Antibody side chains at the helical surface of a cyanobacterial YlxR family protein

The binder, an antibody Fv, covers a largely helical surface of a YlxR family protein from Cyanophyceae. The site comprises a short central helix, the C-terminal helix and the loops on either side of the latter. Nothing here is measured: every structure and every effect on binding is a computed prediction.

Target sequence: MKPQHRRCLSCRKVAPKNEFWRIVRVYPSRQIQLDQGMGRSAYLCPQASCLQAARQKNRLGRALKAPVPDAVYEQLLARLVHSV

Starting Fv: VH: QVQLQQSDAELVKPGASVKISCKASGYDITYSIIHWAKQKPEQGLEWIGYISPYNGNTKYNEKFKGKATLTADKSSSTAYMQLNSLTSEDSAVYFCKRFLAQHWGQGTTLTVSS VL: DIQMTQSPASLSVSVGETVTITCRASENIRDVLAWYQQKQGKSPQLLVYAAKHLGDGVPSRFSGSGSGTQYSLKINSLQSEDFGSYYCQHEGALPHTFGGGTRLEIK

Co-folded model of the target and the binder:
């Protein structure tokens, strides 16, 4: 098994994990945070289509088995505008 | 079934304040960012700002700072927009909507008339 | 602020025709762009998100395209229920800016 690879929640692309944004439900607090922490995680390509599709279909909430605040999506969208 | 229900139309005098409500049903508003927009006849849509009930954060279009104040009450699942020092330029339809979602309130018509 | 220039402002067309509406952003908005339809007296309804993805329940005759600063909404085989106003909006930076709108009238 290749532990360095992950799959985008929206488009299903498989790639090394550093190609994705990581969204973490932190253990044991169950708070949602970006990039760091220990706990259940989901991965997204850093692009608008993957992020907005995840919001539209509530993919993060289902994958993390927890409510995901819209503030998380807003933070990731802000990265897209400033990523150049 | 997700729904945003806004308060009824308002007829008010210049200089007054008004508080428009946007009640969410079918989901927990705590985790939602709620946006507000203004639409004057024939002038299209303007974004006013948003509120995140989760952490209390607000952002405003600079044009509406001092005019609009956004709040939310998580226990009643309701977002609010207060408009101060009303003039005829504030006469418009005001909408709330969910961030990155298809759900809009039905609109609240505000008429400011002497 | 990122300005959104939408064209045309109005358009008279017949049922069955193909319509294209465009929006130009003053800066790269990285496909964080939505298209809305608004019938008179109603709230806007989402047609397209992320520049090219259809919202739930939106007929396939609608399509979005573009990238960077140039975006388009296309309506193939126009139907009578498609008349109304159309708006683009970016949502990637503050303030979120709408285009000026396009009023689509049936000839």
């Amino acid at each position: 098994m290749k532990p360095q690879h992950r799959r985008c929640l929206s488009c299903r692309k498989v790639a090394p994990k550093n190609e994705f944004w990581r969204i973490v439900r932190v253990y044991p607090s169950r708070q949602i945070q970006l990039d760091q922490g220990m706990g259940r995680s989901a991965y997204l390509c850093p692009q608008a289509s993957c992020l907005q599709a995840a919001r539209q279909k509530n993919r993060l909430g289902r994958a993390l088995k927890a409510p995901v605040p819209d503030a998380v999506y807003e933070q990731l969208l802000a990265r897209l505008v400033h990523s150049v | 079934q997700v729904q945003l229900q806004q308060s009824d139309a308002e007829l008010v005098k210049p200089g007054a304040s008004v508080k428009i409500s946007c009640k969410a049903s079918g989901y927990d508003i705590t985790y939602s960012i709620i946006h507000w927009a203004k639409q004057k006849p024939e002038q299209g849509l303007e974004w006013i700002g948003y509120i995140s009930p989760y952490n209390g954060n607000t952002k405003y279009n600079e044009k509406f700072k001092g005019k609009a104040t956004l709040t939310a009450d998580k226990s009643s699942s309701t977002a609010y927009m207060q408009l101060n020092s009303l003039t005829s330029e504030d006469s418009a339809v005001y909408f709330c909507k969910r961030f990155l979602a298809q759900h809009w309130g039905q609109g609240t018509t505000l008429t400011v008339s002497s | 602020d990122i300005q959104m220039t939408q064209s045309p402002a109005s358009l008279s067309v017949s049922v069955g025709e193909t319509v294209t509406i465009t929006c130009r952003a003053s800066e790269n908005i990285r496909d964080v762009l939505a298209w809305y339809q608004q019938k008179q007296g109603k709230s806007p309804q989402l047609l397209v998100y992320a520049a090219k993805h259809l919202g739930d329940g939106v007929p396939s005759r609608f399509s979005g395209s573009g990238s960077g600063t140039q975006y388009s909404l296309k309506i193939n085989s126009l139907q009578s229920e498609d008349f109304g106003s159309y708006y683009c909006q970016h949502e990637g930076a503050l303030p979120h800016t709408f285009g000026g709108g396009t009023r689509l009238e049936i000839k």

Numbering runs sequentially along each chain rather than by an antibody scheme. Binder residues carry their chain name, and all others belong to the target. Each candidate is made from, and compared with, the parent sequence, meaning the best design so far.

1. The first candidate is heavy-chain I33→S / light-chain D56→K. The isoleucine lies against D70 and E74, with a backbone hydrogen bond to D70, and the aspartate forms a salt bridge with K57. Against the parent sequence, the variant wins on predicted affinity, and both swaps are kept. The serine retains the backbone bond and adds a hydrogen bond to E74, as does heavy-chain H35, while the lysine makes no lasting contact. A small hydroxyl plausibly suits this acidic patch, and the salt bridge appears dispensable.

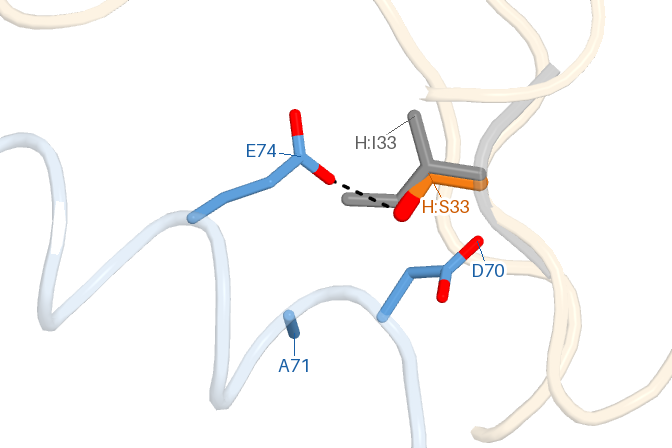
Heavy-chain I33→S beside D70, A71 and E74, with the old side chain gray, the new one orange and target residues blue. These views use one predicted model apiece and draw its polar contacts as dashes; the description keeps to bonds found in a majority of the models.

2. In heavy-chain F99→N / light-chain E91→F, the phenylalanine being replaced rests on R55, D70, Y73, E74 and L77, while the glutamate grazes Q52 and L77. Modelled binding drops sharply. No reliable pose emerges, so the cause is uncertain, but asparagine could hardly cover the ring's broad footprint.

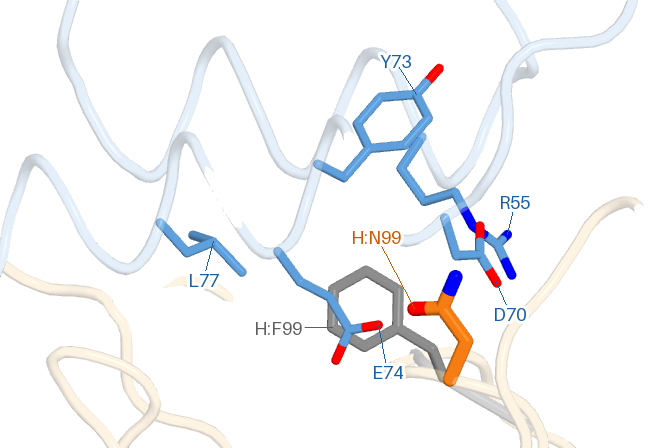
Heavy-chain F99→N overlaid on the earlier pose, among R55, D70, Y73, E74 and L77.

3. Heavy-chain Y54→L / light-chain A50→M replaces a tyrosine lying on P69 and an alanine set against A48 and Q52. The complex is likely far looser than with the parent sequence. The Fv cannot be placed with confidence. Methionine may crowd the helix, or leucine may be a poor substitute for a ring against proline.

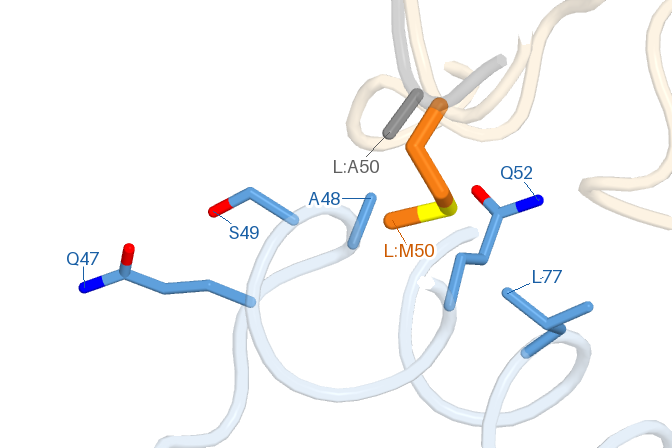
Light-chain A50→M overlaid on the earlier pose, near A48, S49 and Q52.

4. Heavy-chain S33→M / Y54→E alters the serine bonded to D70 and E74 and the tyrosine on P69. Predicted affinity is severely compromised. The position of the Fv is again unresolved. Methionine lacks the hydroxyl and glutamate brings negative charge toward an acidic patch, so either could be responsible.

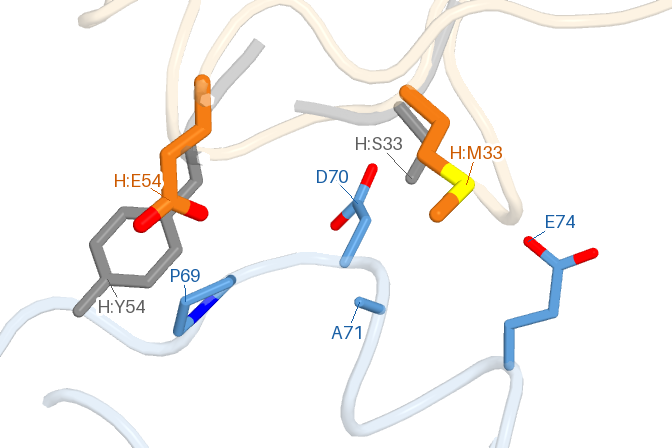
Heavy-chain S33→M / Y54→E near P69, D70, A71 and E74.

5. Heavy-chain S33→R / L100→I changes the same serine together with a leucine that contacts Q52 and R55. The binder's modelled hold loosens greatly, and no dependable pose remains. Arginine complements D70 and E74 in charge but may be too long, while isoleucine's branch near the backbone may disturb CDR-H3.

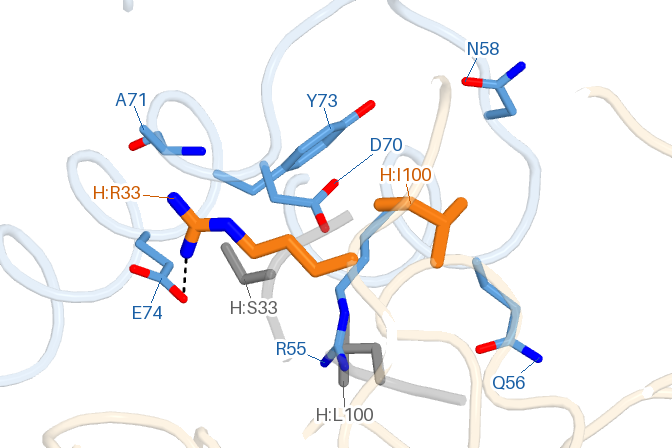
Heavy-chain S33→R / L100→I with R55, Q56, D70, Y73 and E74.

6. Light-chain R30→K / A93→V addresses the target's C-terminal end, where the arginine touches L80 and bonds to S83, and the alanine only brushes V81 and H82. This candidate beats the parent sequence on predicted affinity and replaces it. The lysine keeps the arginine's contacts, adds backbone hydrogen bonds at L80 and S83, and lies along V81. The valine settles against V81 and H82. Better polar anchoring and added nonpolar contact probably both help, though their shares are unknown.

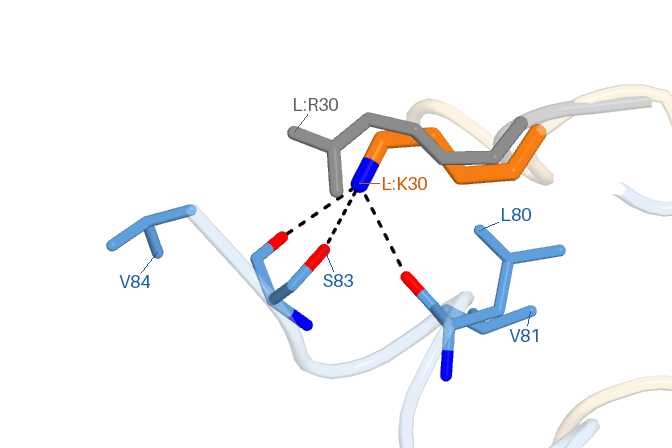
Light-chain R30→K beside L80, V81, S83 and V84.

7. Heavy-chain Y54→E / light-chain H53→Y exchanges the tyrosine on P69 and a histidine on S49. Binding falls steeply in the model. The new tyrosine still meets S49, but the glutamate finds no stable partner, and light-chain K30 loses its packing against L80 and V81. Every replacement of heavy-chain Y54 so far accompanies a large predicted loss, suggesting that its ring matters, although it is never changed alone.

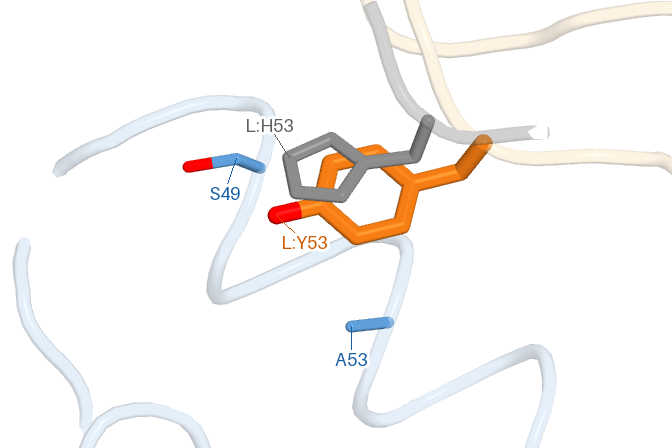
Light-chain H53→Y near S49 and A53.

8. Heavy-chain S32→D / R98→K concerns two neighbors of R55: the serine now hydrogen-bonds to it, and the arginine holds a like charge nearby. The complex is likely about as tight as before, and the parent sequence stays. Lysine preserves the unfavorable charge pairing, and aspartate introduces another with D70. Added contact of heavy-chain F99 with Y73 and L77 may compensate.

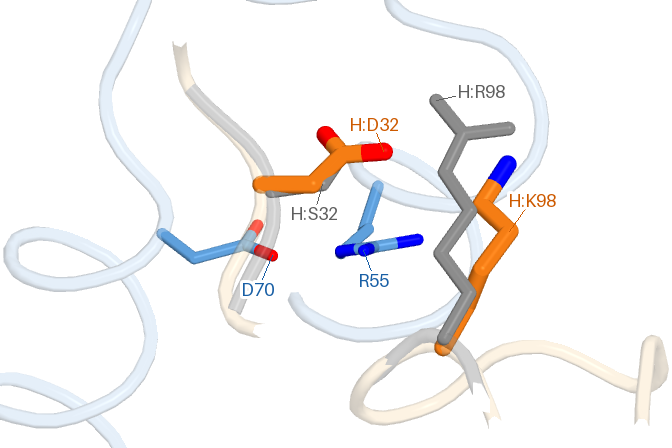
Heavy-chain S32→D / R98→K near R55 and D70.

9. In heavy-chain L100→N / light-chain Y49→F, the leucine lies on R55 and L77 with a backbone bond to Q56, and the framework tyrosine covers Q52, A53 and Q56. Computed affinity is heavily compromised. Phenylalanine preserves the tyrosine's contacts, whereas asparagine hardly reaches the target, and heavy-chain Y31 loses its contacts with P69 and D70. The missing nonpolar packing of the leucine is the likelier cause.

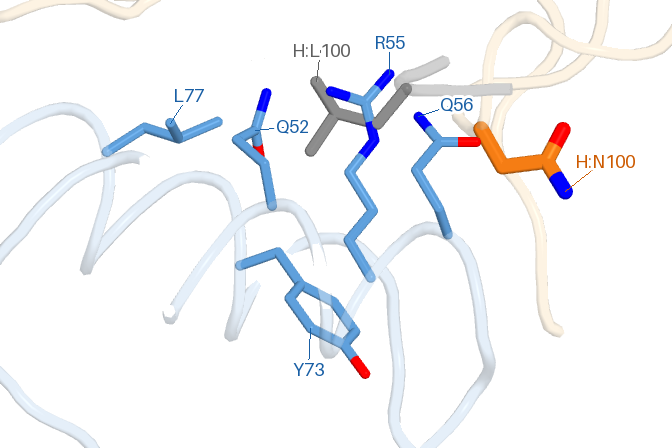
Heavy-chain L100→N among Q52, R55, Q56, Y73 and L77.

10. Heavy-chain S33→A / light-chain K30→R replaces the serine at D70 and E74 and the lysine engaging L80, V81 and S83. The predicted hold becomes much looser, with no trustworthy pose. Since earlier designs accommodate this arginine, suspicion falls on the alanine: small size without a hydroxyl may be insufficient.

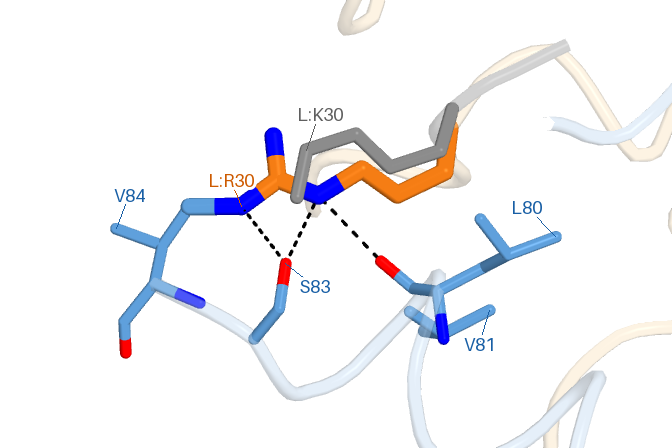
Light-chain K30→R beside L80, V81, S83 and V84.

11. Heavy-chain S32→N / light-chain V32→L changes the serine bonded to R55 and a valine seated on L77 and V81. The variant loses to the parent sequence on predicted affinity. Asparagine bonds to D70 instead, and leucine trades V81 for A48. Light-chain K30 also stops packing against L80 and V81, so the longer leucine may unsettle this nonpolar patch.

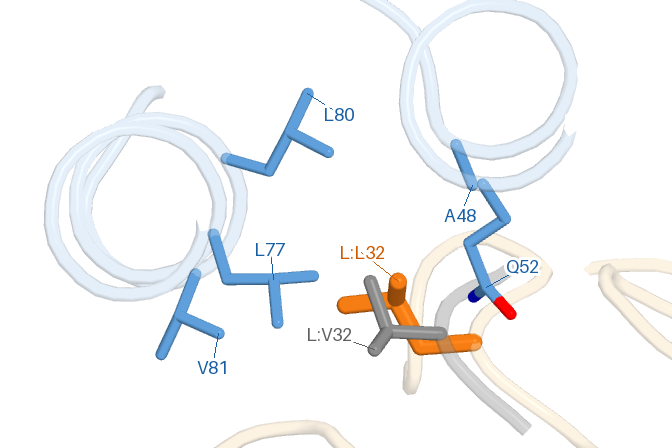
Light-chain V32→L among A48, Q52, L77, L80 and V81.

12. Heavy-chain L100→I / light-chain D31→Y involves the leucine at R55, Q56 and L77 and an aspartate that skims A48 and Q52. Modelled binding drops markedly. Isoleucine keeps R55 but exchanges Q56 and L77 for N58 and Y73, the tyrosine scarcely meets A48, and heavy-chain Y31 loses P69 and D70. Taken with candidates 5 and 9, this suggests that leucine's shape matters as well as its hydrophobicity.

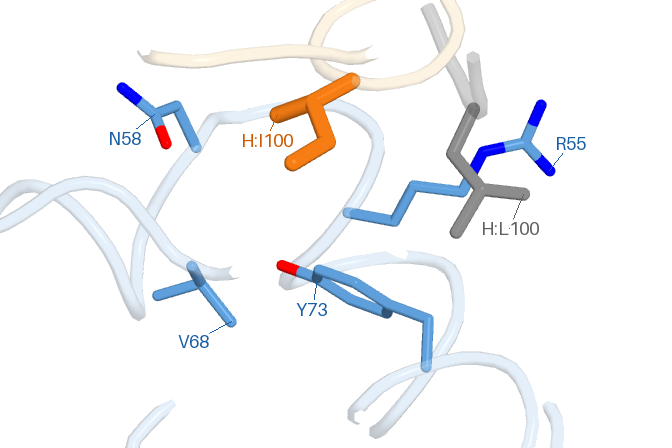
Heavy-chain L100→I near R55, N58, V68 and Y73, with the old binder overlaid on the new pose.

13. Heavy-chain Y31→V / S33→D replaces a tyrosine that spans P67 and P69 and bonds backbone to backbone with D70, along with the serine at D70 and E74. The complex is likely much looser. Valine retains only P67, and aspartate sets its charge beside both target carboxylates. Lost packing and repulsion are each plausible causes.

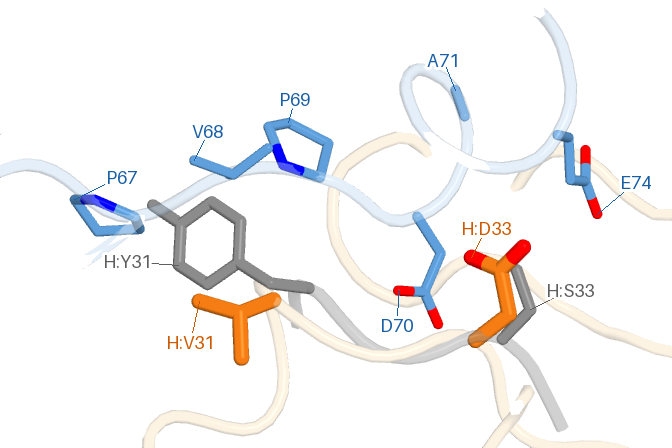
Heavy-chain Y31→V / S33→D beside P67, P69, D70 and E74.

14. In heavy-chain S52→H / light-chain H53→E, the serine has no persistent target contact and the histidine rests on S49. Predicted affinity is improved, and this candidate becomes the parent sequence. The new histidine lies against D70 and A71 and hydrogen-bonds to E74, while the glutamate simply maintains contact with S49. The gain probably comes from a polar ring reaching the acidic patch, though neither swap is tested alone.

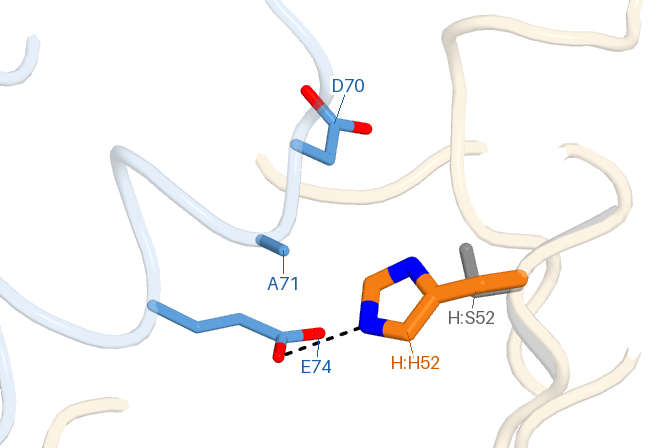
Heavy-chain S52→H beside D70, A71 and E74.

15. Heavy-chain I29→F / T30→I changes CDR-H1 residues that make no regular contact with the target. The modelled hold is essentially unchanged, and the swaps are not retained. Neither replacement reaches the target, which presumably explains the tolerance.

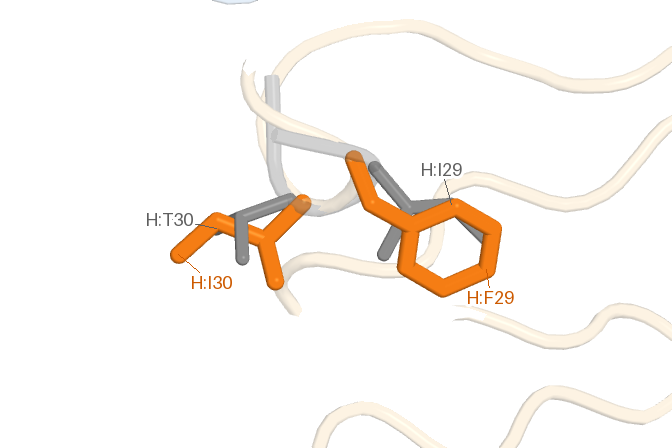
Heavy-chain I29→F / T30→I, with no target residue close enough to draw.

16. Heavy-chain Y31→W / H35→R alters the tyrosine at P67 and D70 and a histidine now only grazing E74. The candidate trails the parent sequence on predicted affinity. Tryptophan spreads over G61, K65, A66 and P67, and arginine forms a salt bridge with D70, but the backbone bonds from heavy-chain positions 31 and 33 to D70 disappear. The larger side chains seem to buy new contacts by displacing CDR-H1.

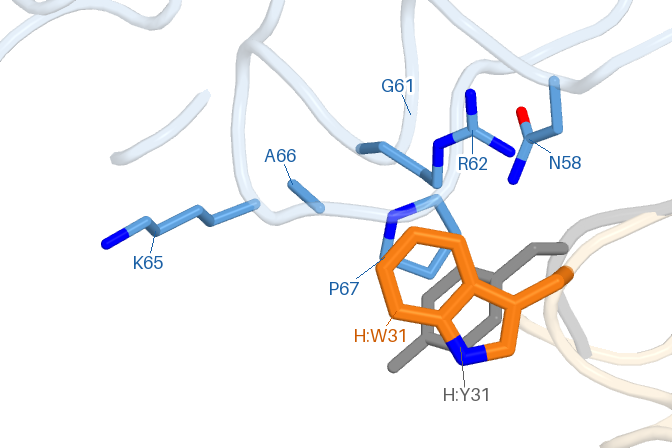
Heavy-chain Y31→W near G61, K65, A66 and P67, with the old binder overlaid on the new pose.

17. In heavy-chain A101→G / Q102→D, the alanine lightly touches R55 and Q56, and the glutamine has no steady partner. Modelled binding holds about level, so the parent sequence stands. Glycine makes no lasting contact, and aspartate gains a salt bridge with R55. This may be offset by lost hydrogen bonds from heavy-chain S32 to R55 and heavy-chain Y50 to E74.

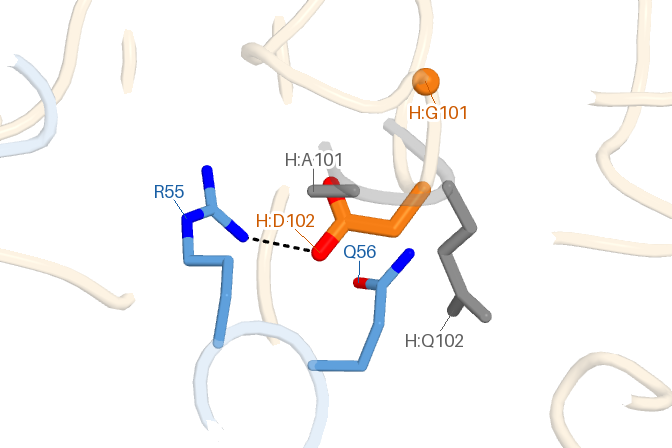
Heavy-chain A101→G / Q102→D near R55 and Q56.

18. Heavy-chain P53→A / light-chain G55→A changes residues with no sustained target contact. The complex is likely no different in strength, and neither swap is adopted. Both alanines also stay clear of the target, and the contact shifts around them apparently amount to little.

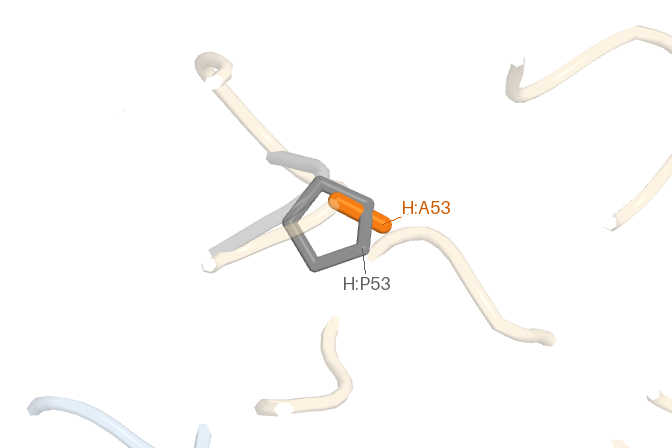
Heavy-chain P53→A, with no target residue close enough to draw.

The best design overall is candidate 14, which carries heavy-chain I33→S / S52→H and light-chain R30→K / H53→E / D56→K / A93→V. It is predicted to bind far better than the starting Fv, with a confidently modelled interface.

Final Fv: VH: QVQLQQSDAELVKPGASVKISCKASGYDITYSSIHWAKQKPEQGLEWIGYIHPYNGNTKYNEKFKGKATLTADKSSSTAYMQLNSLTSEDSAVYFCKRFLAQHWGQGTTLTVSS VL: DIQMTQSPASLSVSVGETVTITCRASENIKDVLAWYQQKQGKSPQLLVYAAKELGKGVPSRFSGSGSGTQYSLKINSLQSEDFGSYYCQHEGVLPHTFGGGTRLEIK

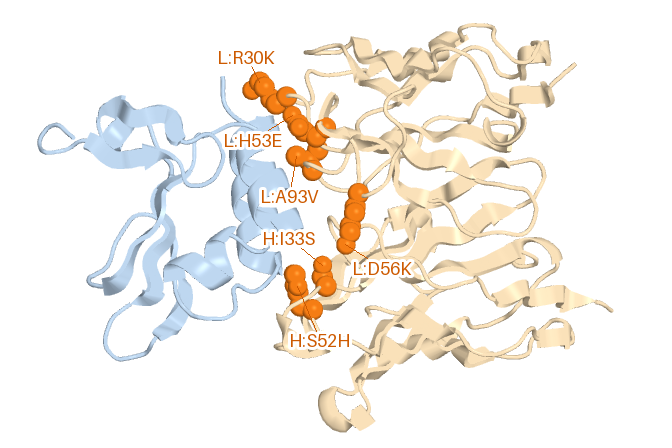
The final complex, with the target pale blue, the binder pale orange and side chains that differ from the start as orange spheres.

Because the swaps come in pairs, preferences at single positions remain inferences. Around D70 and E74, the predictions favor uncharged polar side chains: serine at heavy-chain 33, tyrosine at heavy-chain 50 and histidine at heavy-chain 52, with the CDR-H1 backbone bonds to D70 intact. They also favor keeping tyrosine at heavy-chain 31 and 54, near the target's proline-containing loop.

Between the helices, the favored residues are aromatic heavy-chain F99 and aliphatic heavy-chain L100, which together cover R55, Y73 and L77. On the light chain, the predictions favor a ring at 49 and a small residue at 50 against Q52, valines at 32 and 93 against V81, and lysine at 30 to bond with L80 and S83.

The changes to avoid, on these predictions, are bulk or negative charge at heavy-chain 33, loss of its hydroxyl, small polar replacements for heavy-chain F99 or L100, isoleucine at heavy-chain 100, and larger residues at light-chain 32 or 50. A new salt bridge offers no predicted advantage here when established hydrogen bonds are lost along with it.